# Nanobody mutations against a Chloroflexota RNA-binding protein

The target is an RNA-binding protein from Chloroflexota, possibly a single domain of it: MTFQLTLHLKREHFEQIERGEKEFDFRLKTPYWQKHLINKEYKTIRLLCGYPKRGEKSREMLVRYRGWLPKIILHPHFGKKPVHVFAIRVHDRIQ

The starting nanobody binder, numbered sequentially along its chain: QVQLQESGGGLVQPGGSLRLSCAASGSGFSEYTMGWYRQAPGKQREQVATIFTSGLAVYADSVKGRFTISRDNAKNTVYLQMNSLKPEDTAVYYCNADRFSKSPIFLSSWGQGTQVTVSS

Co-folded model of the target and the binder:
């Protein structure tokens, strides 16, 4: 059993979370994310900017896991039609 | 940012109807995606209906054909008309307002909820 969820983010989204500008990270409701989020408990989320090498701490950030909320959203980032997502809370940084 | 206040909940018999209202205070209501969520005891909060800034509405499968979401931007209010209510619809209903900017959701606001109980 793992207590840590790891999320790889594009630089823009990583930096938005780092600046406190992004409350949620959205993941499409795919079989992969259903398996990893439904009925799963974590303590922390490790946020990675892309795929950093070991020891690149400036490209890594820890937040407390505060769960997710199912949502249907419409945003150009995900295309022109509404999509089902997991809205994962990512704002609670660990110092 | 907006503050949300729900009203219109109550006790109703199966097959009955209720109309929920959510009044928003603050600026920029027309820029928000508005939605209704519900949470029954012991269950996770679930999306019931969402109405986008364009007016497009989407619904959970369990409520399609029975519930209608609408918005009145002049009154800063979103509504949920609930018809043909079933005991399974019993829950606390929450209003949600999401404002998009550069990220899919930049600001998210929630009301305190209104109880809907469907019981014979």
């Amino acid at each position: 059993m793992t207590f840590q969820l790891t999320l790889h983010l594009k630089r823009e989204h990583f930096e938005q979370i780092e600046r406190g500008e992004k409350e949620f990270d959205f993941r499409l409701k795919t079989p992969y994310w259903q398996k990893h989020l439904i009925n799963k408990e974590y303590k922390t989320i490790r946020l990675l900017c892309g795929y950093p090498k070991r020891g690149e701490k400036s490209r890594e950030m820890l937040v407390r896991y505060r769960g997710w909320l199912p949502k249907i959203i419409l945003h150009p980032h995900f295309g022109k039609k509404p999509v089902h997502v997991f809205a994962i809370r990512v704002h609670d940084r660990i110092q | 940012q907006v503050q949300l206040q729900e009203s219109g909940g109550g006790l109703v018999q199966p097959g009955g109807s209720l109309r929920l209202s959510c009044a928003a205070s603050g600026s920029g209501f027309s820029e928000y995606t508005m939605g209704w969520y519900r949470q029954a005891p012991g269950k996770q909060r679930e999306q019931v209906a969402t109405i986008f800034t364009s007016g497009l509405a989407v619904y959970a499968d369990s409520v399609k054909g029975r519930f209608t979401i609408s918005r009145d931007n002049a009154k800063n209010t979103v509504y949920l008309q609930m018809n043909s209510l079933k005991p399974e619809d019993t829950a606390v209903y929450y209003c949600n307002a999401d404002r998009f900017s550069k990220s899919p959701i930049f600001l998210s606001s929630w009301g305190q909820g209104t109880q809907v109980t469907v019981s014979s």

All structures and binding effects described here are predicted by computation, and none is measured.

## 1. Binder position 98

The first mutant has glycine in place of Asp98, a CDR3 residue salt-bridged to target Lys71. The mutation is predicted to be tolerated, without gain, so the starting design remains the running best. The bridge disappears, but binder Ile105 reaches target Gln16, Glu21 and Lys22, which may compensate.

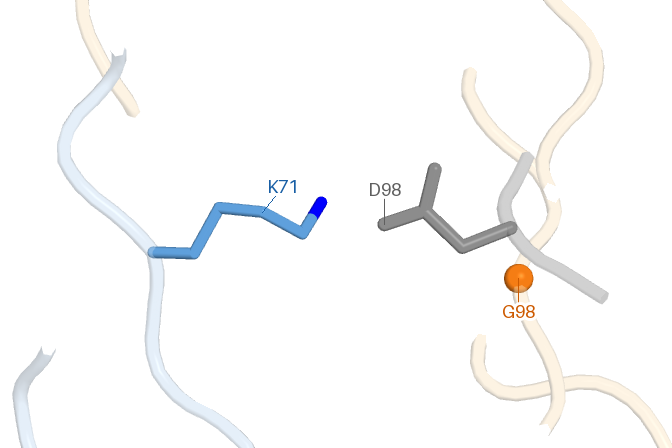
Glycine in place of Asp98 beside target Lys71, with the old side chain gray, the new one orange and target residues blue. Throughout, dashed lines are the polar contacts of just the one model drawn; the text goes by what most predictions agree on, which may be fewer bonds.

## 2. Binder positions 52 and 101

Tyrosine in place of Phe52 accompanies glycine in place of Ser101. The CDR2 phenylalanine lies against target Ile72, Ile73, Leu74 and Pro82, while the CDR3 serine grazes target His75. The pair is predicted to be damaging, and no reliable complex emerges. A hydroxyl may suit that hydrophobic patch poorly, though neither mutation is tested alone.

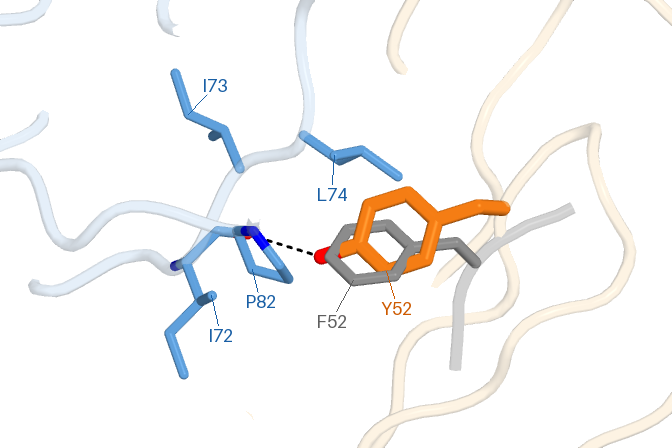
Tyrosine in place of Phe52, with target Ile72, Ile73, Leu74 and Pro82.

## 3. Binder position 98

Tyrosine in place of Asp98 substitutes an aromatic ring for the partner of target Lys71. This is predicted to be damaging, leaving the binder's placement uncertain. Since glycine also gives up the charge, bulk is the likelier problem.

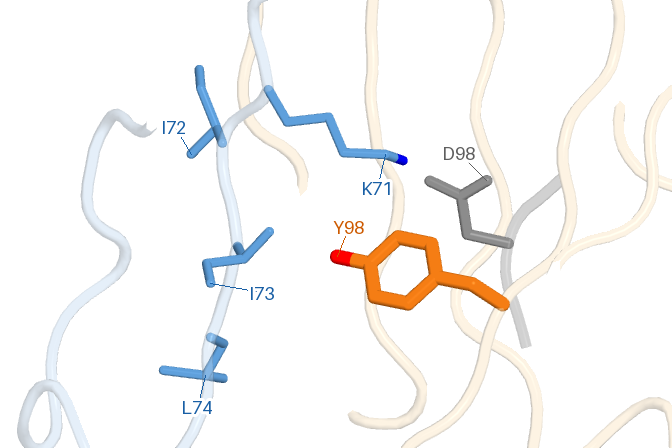
Tyrosine in place of Asp98, with target Lys71, Ile72, Ile73 and Leu74.

## 4. Binder position 98

Isoleucine in place of Asp98 sets a branched hydrocarbon opposite target Lys71. Again the mutation is predicted to be damaging, with no dependable binding arrangement. Isoleucine may crowd the lysine while offering its charge no partner.

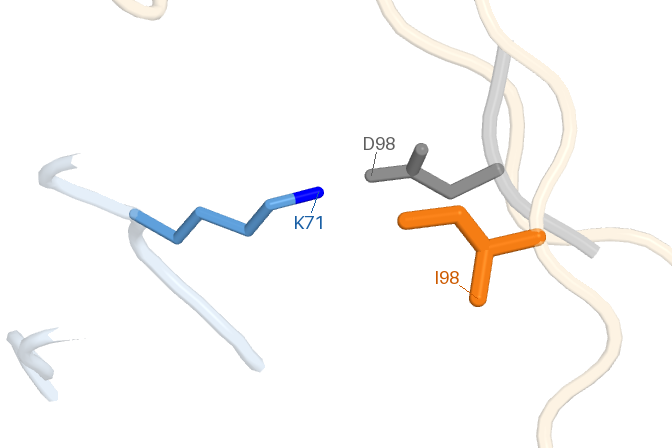
Isoleucine in place of Asp98, with target Lys71.

## 5. Binder position 102

Arginine in place of Lys102 alters a CDR3 residue with no lasting target contact. The exchange is predicted to be tolerated but no better, and is not kept. Arginine only brushes target His75, suggesting a peripheral position where either cation serves.

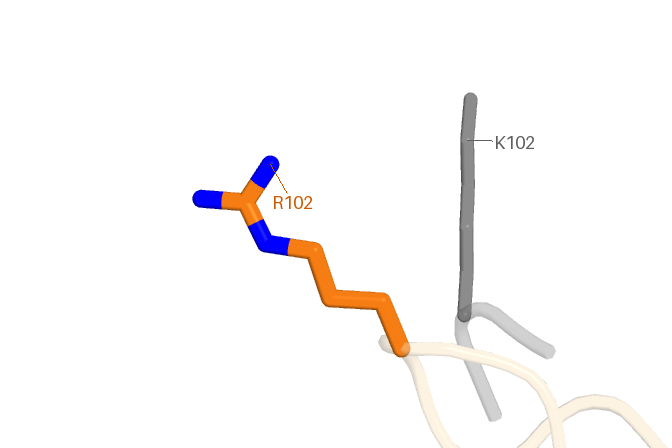
Arginine in place of Lys102, with the old binder overlaid on the new pose and no target residue close enough to draw.

## 6. Binder position 108

Threonine in place of Ser108 adds a methyl group where CDR3 lightly touches target Glu23 and Phe24. Predicted to be tolerated, it leaves the running best unchanged. The same faint contacts persist, so the methyl apparently adds little.

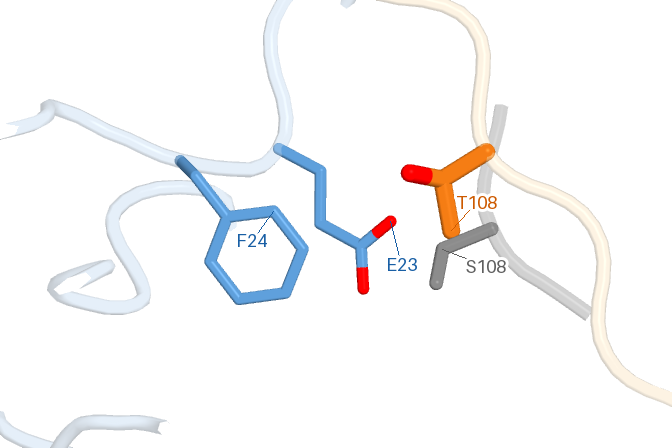
Threonine in place of Ser108, with target Glu23 and Phe24.

## 7. Binder positions 101 and 106

This CDR3 mutant combines glycine in place of Ser101 with leucine in place of Phe106. The old residues merely skim target His75 and Glu21, respectively. Together the mutations are predicted to be advantageous, and both enter the running best.

Gly101 makes no stable contact, but Leu106 settles against target Phe26 and Lys71. Binder Ser103 gains a hydrogen bond to target Glu12, while binder Pro104 and Ile105 meet target His77 and Gln16. The loop seems better seated, though the credit cannot be divided.

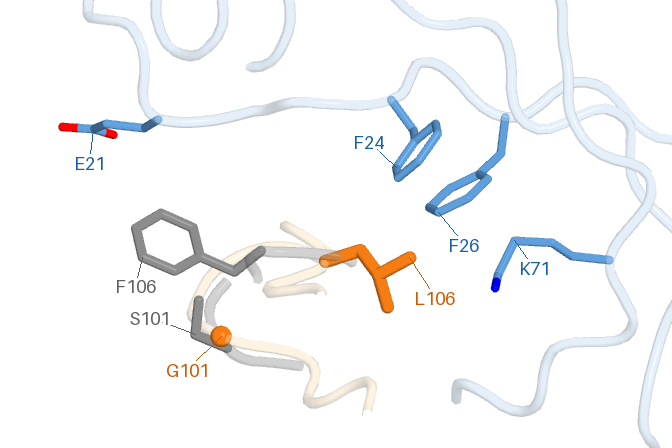
Leucine in place of Phe106 and glycine in place of Ser101, with target Glu21, Phe24, Phe26 and Lys71.

## 8. Binder positions 52 and 100

Leucine in place of Phe52 is paired with tyrosine in place of Phe100. The first ring covers target Ile72 through Leu74 and Pro82; the second, in CDR3, rests on target Phe26, Ile73 and His75. The combination is predicted to be severely damaging, and yields no trustworthy pose. Lost aromatic surface at 52 or an awkward hydroxyl at 100 could be responsible.

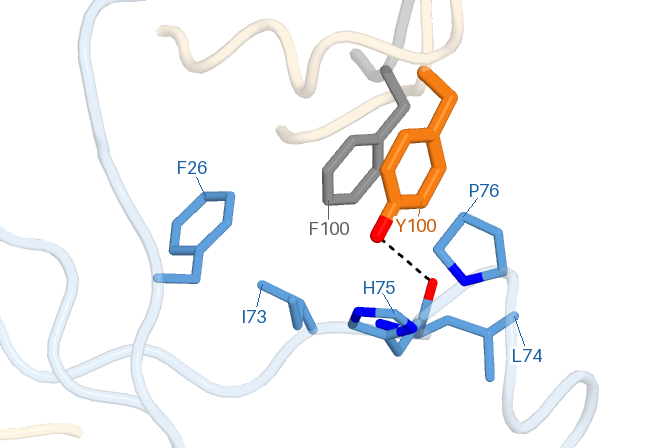
Tyrosine in place of Phe100, with target Phe26, Ile73, Leu74, His75 and Pro76.

## 9. Binder positions 105 and 108

Here the binder receives arginine in place of both Ile105, which contacts target Gln16 and Lys22, and Ser108, which borders target Glu23 and Phe24. This mutant is predicted to be highly damaging, and its docking is unresolved. Two long cations may be hard to accommodate near target Lys22 and Lys71, despite the neighboring glutamates.

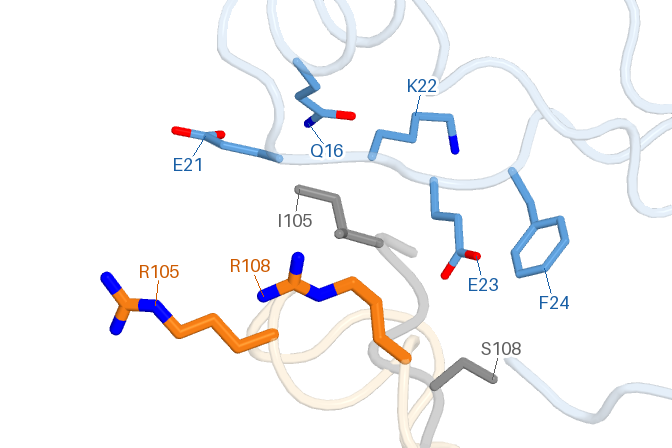
Arginine in place of Ile105 and Ser108, overlaid on the earlier pose, with target Gln16, Glu21, Lys22, Glu23 and Phe24.

## 10. Binder position 100

Tryptophan in place of Phe100 enlarges the ring facing target Phe26, Ile73 and His75. The mutation is predicted to be strongly advantageous and joins the running best.

Trp100 keeps those contacts, reaches target Phe78 and hydrogen-bonds to the backbone of target Leu74. The indole probably fills the site more completely while supplying an NH donor that phenylalanine lacks.

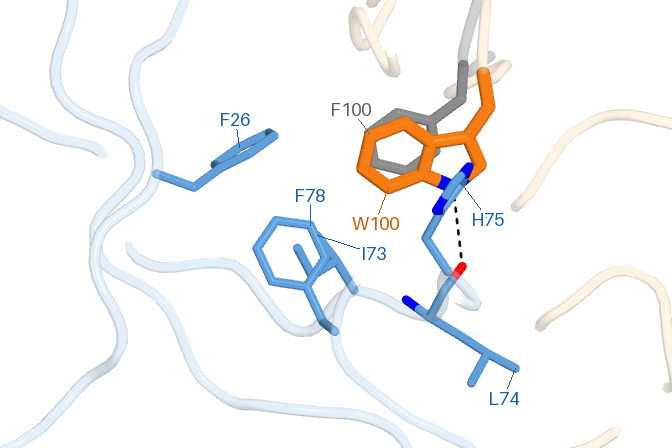
Tryptophan in place of Phe100, with target Phe26, Ile73, Leu74, His75 and Phe78.

## 11. Binder positions 100 and 104

Phenylalanine in place of Trp100, the residue bonded to target Leu74, comes with glycine in place of Pro104, which leans on target His75 and His77. The result is predicted to be severely damaging. The backbone bond and the Phe78 contact vanish, and Gly104 hardly reaches His75. Reversing the previous gain plausibly explains much of this; glycine may also loosen the loop.

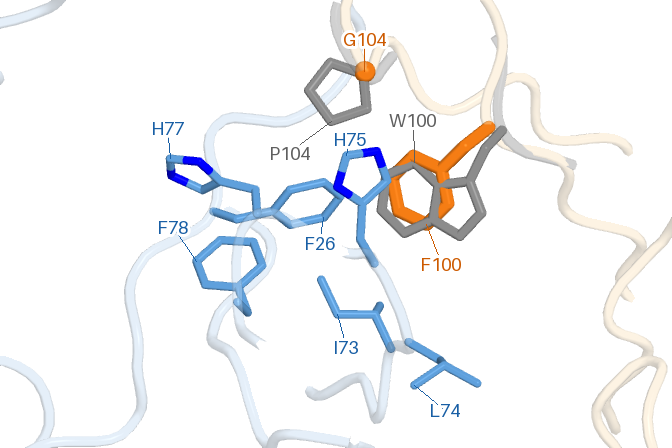
Phenylalanine in place of Trp100 and glycine in place of Pro104, with target Phe26, Ile73, Leu74, His75, His77 and Phe78.

## 12. Binder position 105

Lysine in place of Ile105 introduces charge where the binder meets target Gln16 and Glu21. It is predicted to be damaging. Lys105 forms a salt bridge with Glu21, but leaves Gln16 and lies against target Lys22. The ion pair may not repay the lost packing and the nearby like charge.

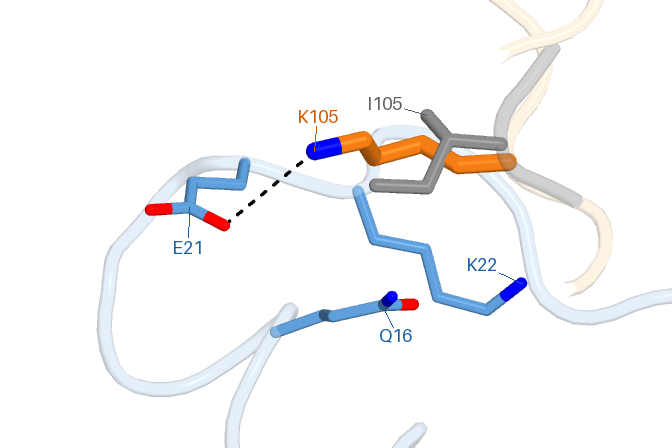
Lysine in place of Ile105, with target Gln16, Glu21 and Lys22.

## 13. Binder position 105

Tyrosine in place of Ile105 presents a ring to target Gln16 and Glu21. This too is predicted to be damaging. Tyr105 retains both neighbors and adds target Lys22, so the contacts do not explain the loss.

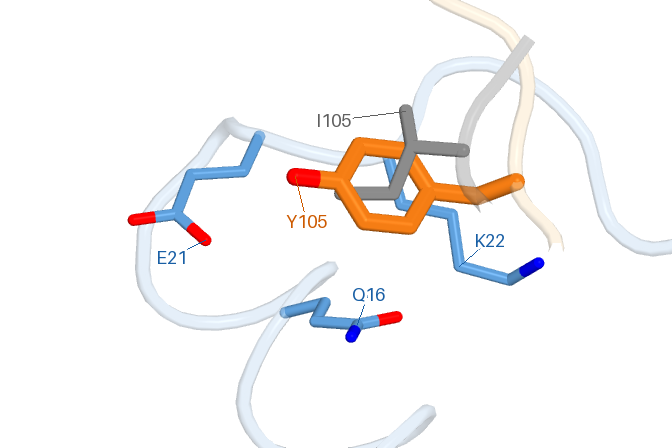
Tyrosine in place of Ile105, with target Gln16, Glu21 and Lys22.

## 14. Binder position 101

Asparagine in place of Gly101 adds a side chain at a position with no persistent target contact. The mutation is predicted to be advantageous and is carried into the running best. Asn101 also stays clear of the target, although binder Ile105 picks up target Lys22. An indirect effect on loop shape is possible, but unproven.

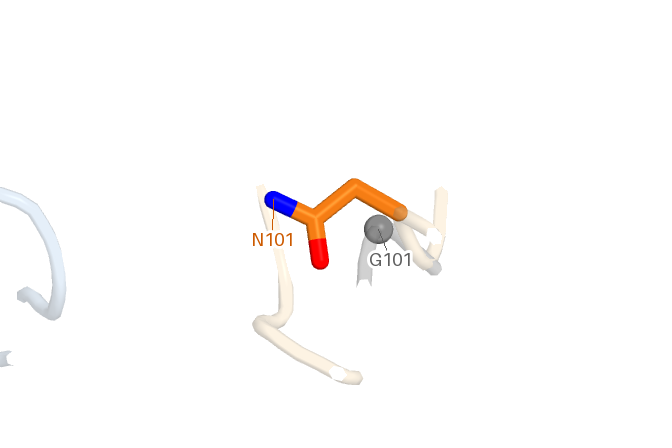
Asparagine in place of Gly101, with no target residue close enough to draw.

## 15. Binder position 108

Arginine in place of Ser108, at the edge of target Glu23 and Phe24, now appears alone. It is predicted to be severely damaging. Arg108 packs against Phe24 but brings its charge close to target Lys71. Binder framework residues Tyr37 and Arg45 lose target Leu69, and binder Gln44 loses target Trp68. Repulsion and bulk likely disturb the neighboring interface.

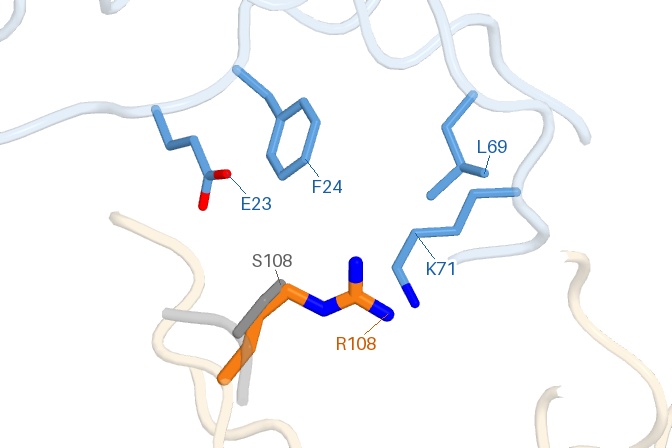
Arginine in place of Ser108, with target Glu23, Phe24, Leu69 and Lys71.

## 16. Binder positions 105 and 106

Asparagine in place of Ile105 is combined with alanine in place of Leu106. The isoleucine touches target Gln16, Glu21 and Lys22; the leucine, target Phe26 and Lys71. The pair is predicted to be heavily damaging. Only glancing contacts remain at these positions, the binder shifts, and its Trp100 loses the bond to target Leu74. The two aliphatic residues probably help hold the loop, though their separate contributions are unknown.

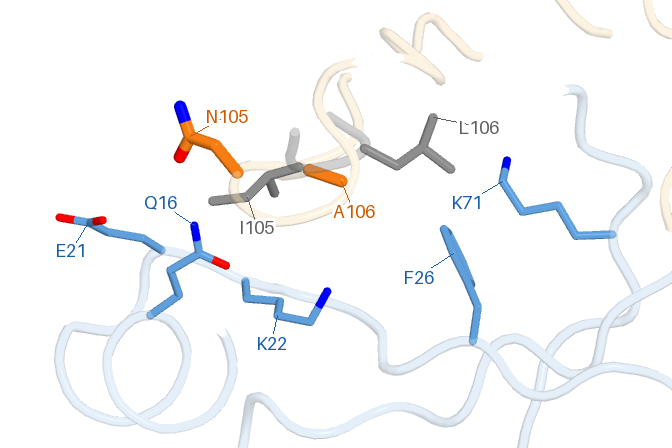
Asparagine in place of Ile105 and alanine in place of Leu106, with target Gln16, Glu21, Lys22, Phe26 and Lys71.

## 17. Binder position 98

Asparagine in place of Asp98 neutralizes the partner of target Lys71 while preserving its size. The mutation is predicted to be damaging. A hydrogen bond replaces the salt bridge, and binder Tyr37 trades its bond to Lys71 for one to the backbone of target Pro70. Because glycine is tolerated in the starting design, the cost may reflect this rearrangement or the altered loop, rather than charge alone.

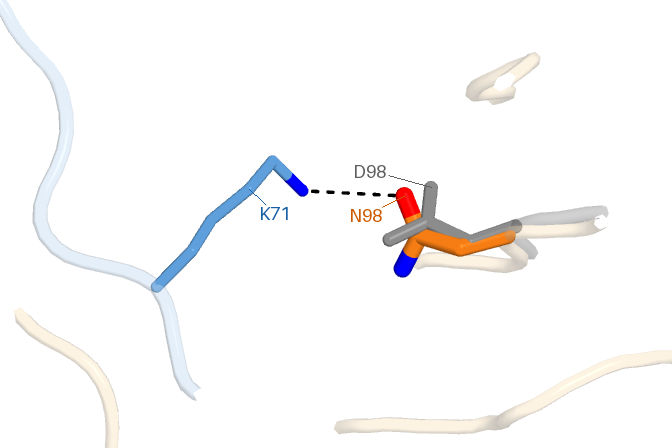
Asparagine in place of Asp98, with target Lys71.

## What the predictions favor

The best design overall is mutant 14: QVQLQESGGGLVQPGGSLRLSCAASGSGFSEYTMGWYRQAPGKQREQVATIFTSGLAVYADSVKGRFTISRDNAKNTVYLQMNSLKPEDTAVYYCNADRWNKSPILLSSWGQGTQVTVSS

It carries Trp100, Asn101 and Leu106, has a confidently modelled interface, and is predicted to be a large improvement on the start.

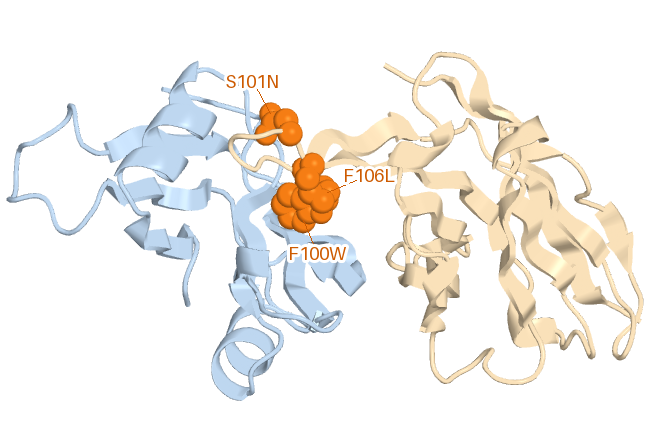
The final complex, with the target pale blue, the binder pale orange and side chains that differ from the start as orange spheres.

The predictions favor a binder that covers the target strand from Trp68 to His75. Binder framework residues Tyr37, Gln44, Arg45, Gln47 and Trp110 line one end, while CDR2 residues Phe52, Leu56 and Val58 cover target Ile72 through Leu74 and Pro82. Both mutants that replace Phe52 fare poorly, although each carries a second mutation.

In the binder's CDR3, the clearest preference is tryptophan at 100, combining broad packing with a backbone hydrogen bond. Aspartate at 98 and Tyr37 in the framework supply polar partners for target Lys71. The favored loop also has asparagine at 101, proline at 104, aliphatic isoleucine and leucine at 105 and 106, and a small residue at 108.

The predictions argue against bulk at 98, lysine or tyrosine at 105, shrinking or polarizing the 105–106 pair, and arginine at 108 near target Lys71.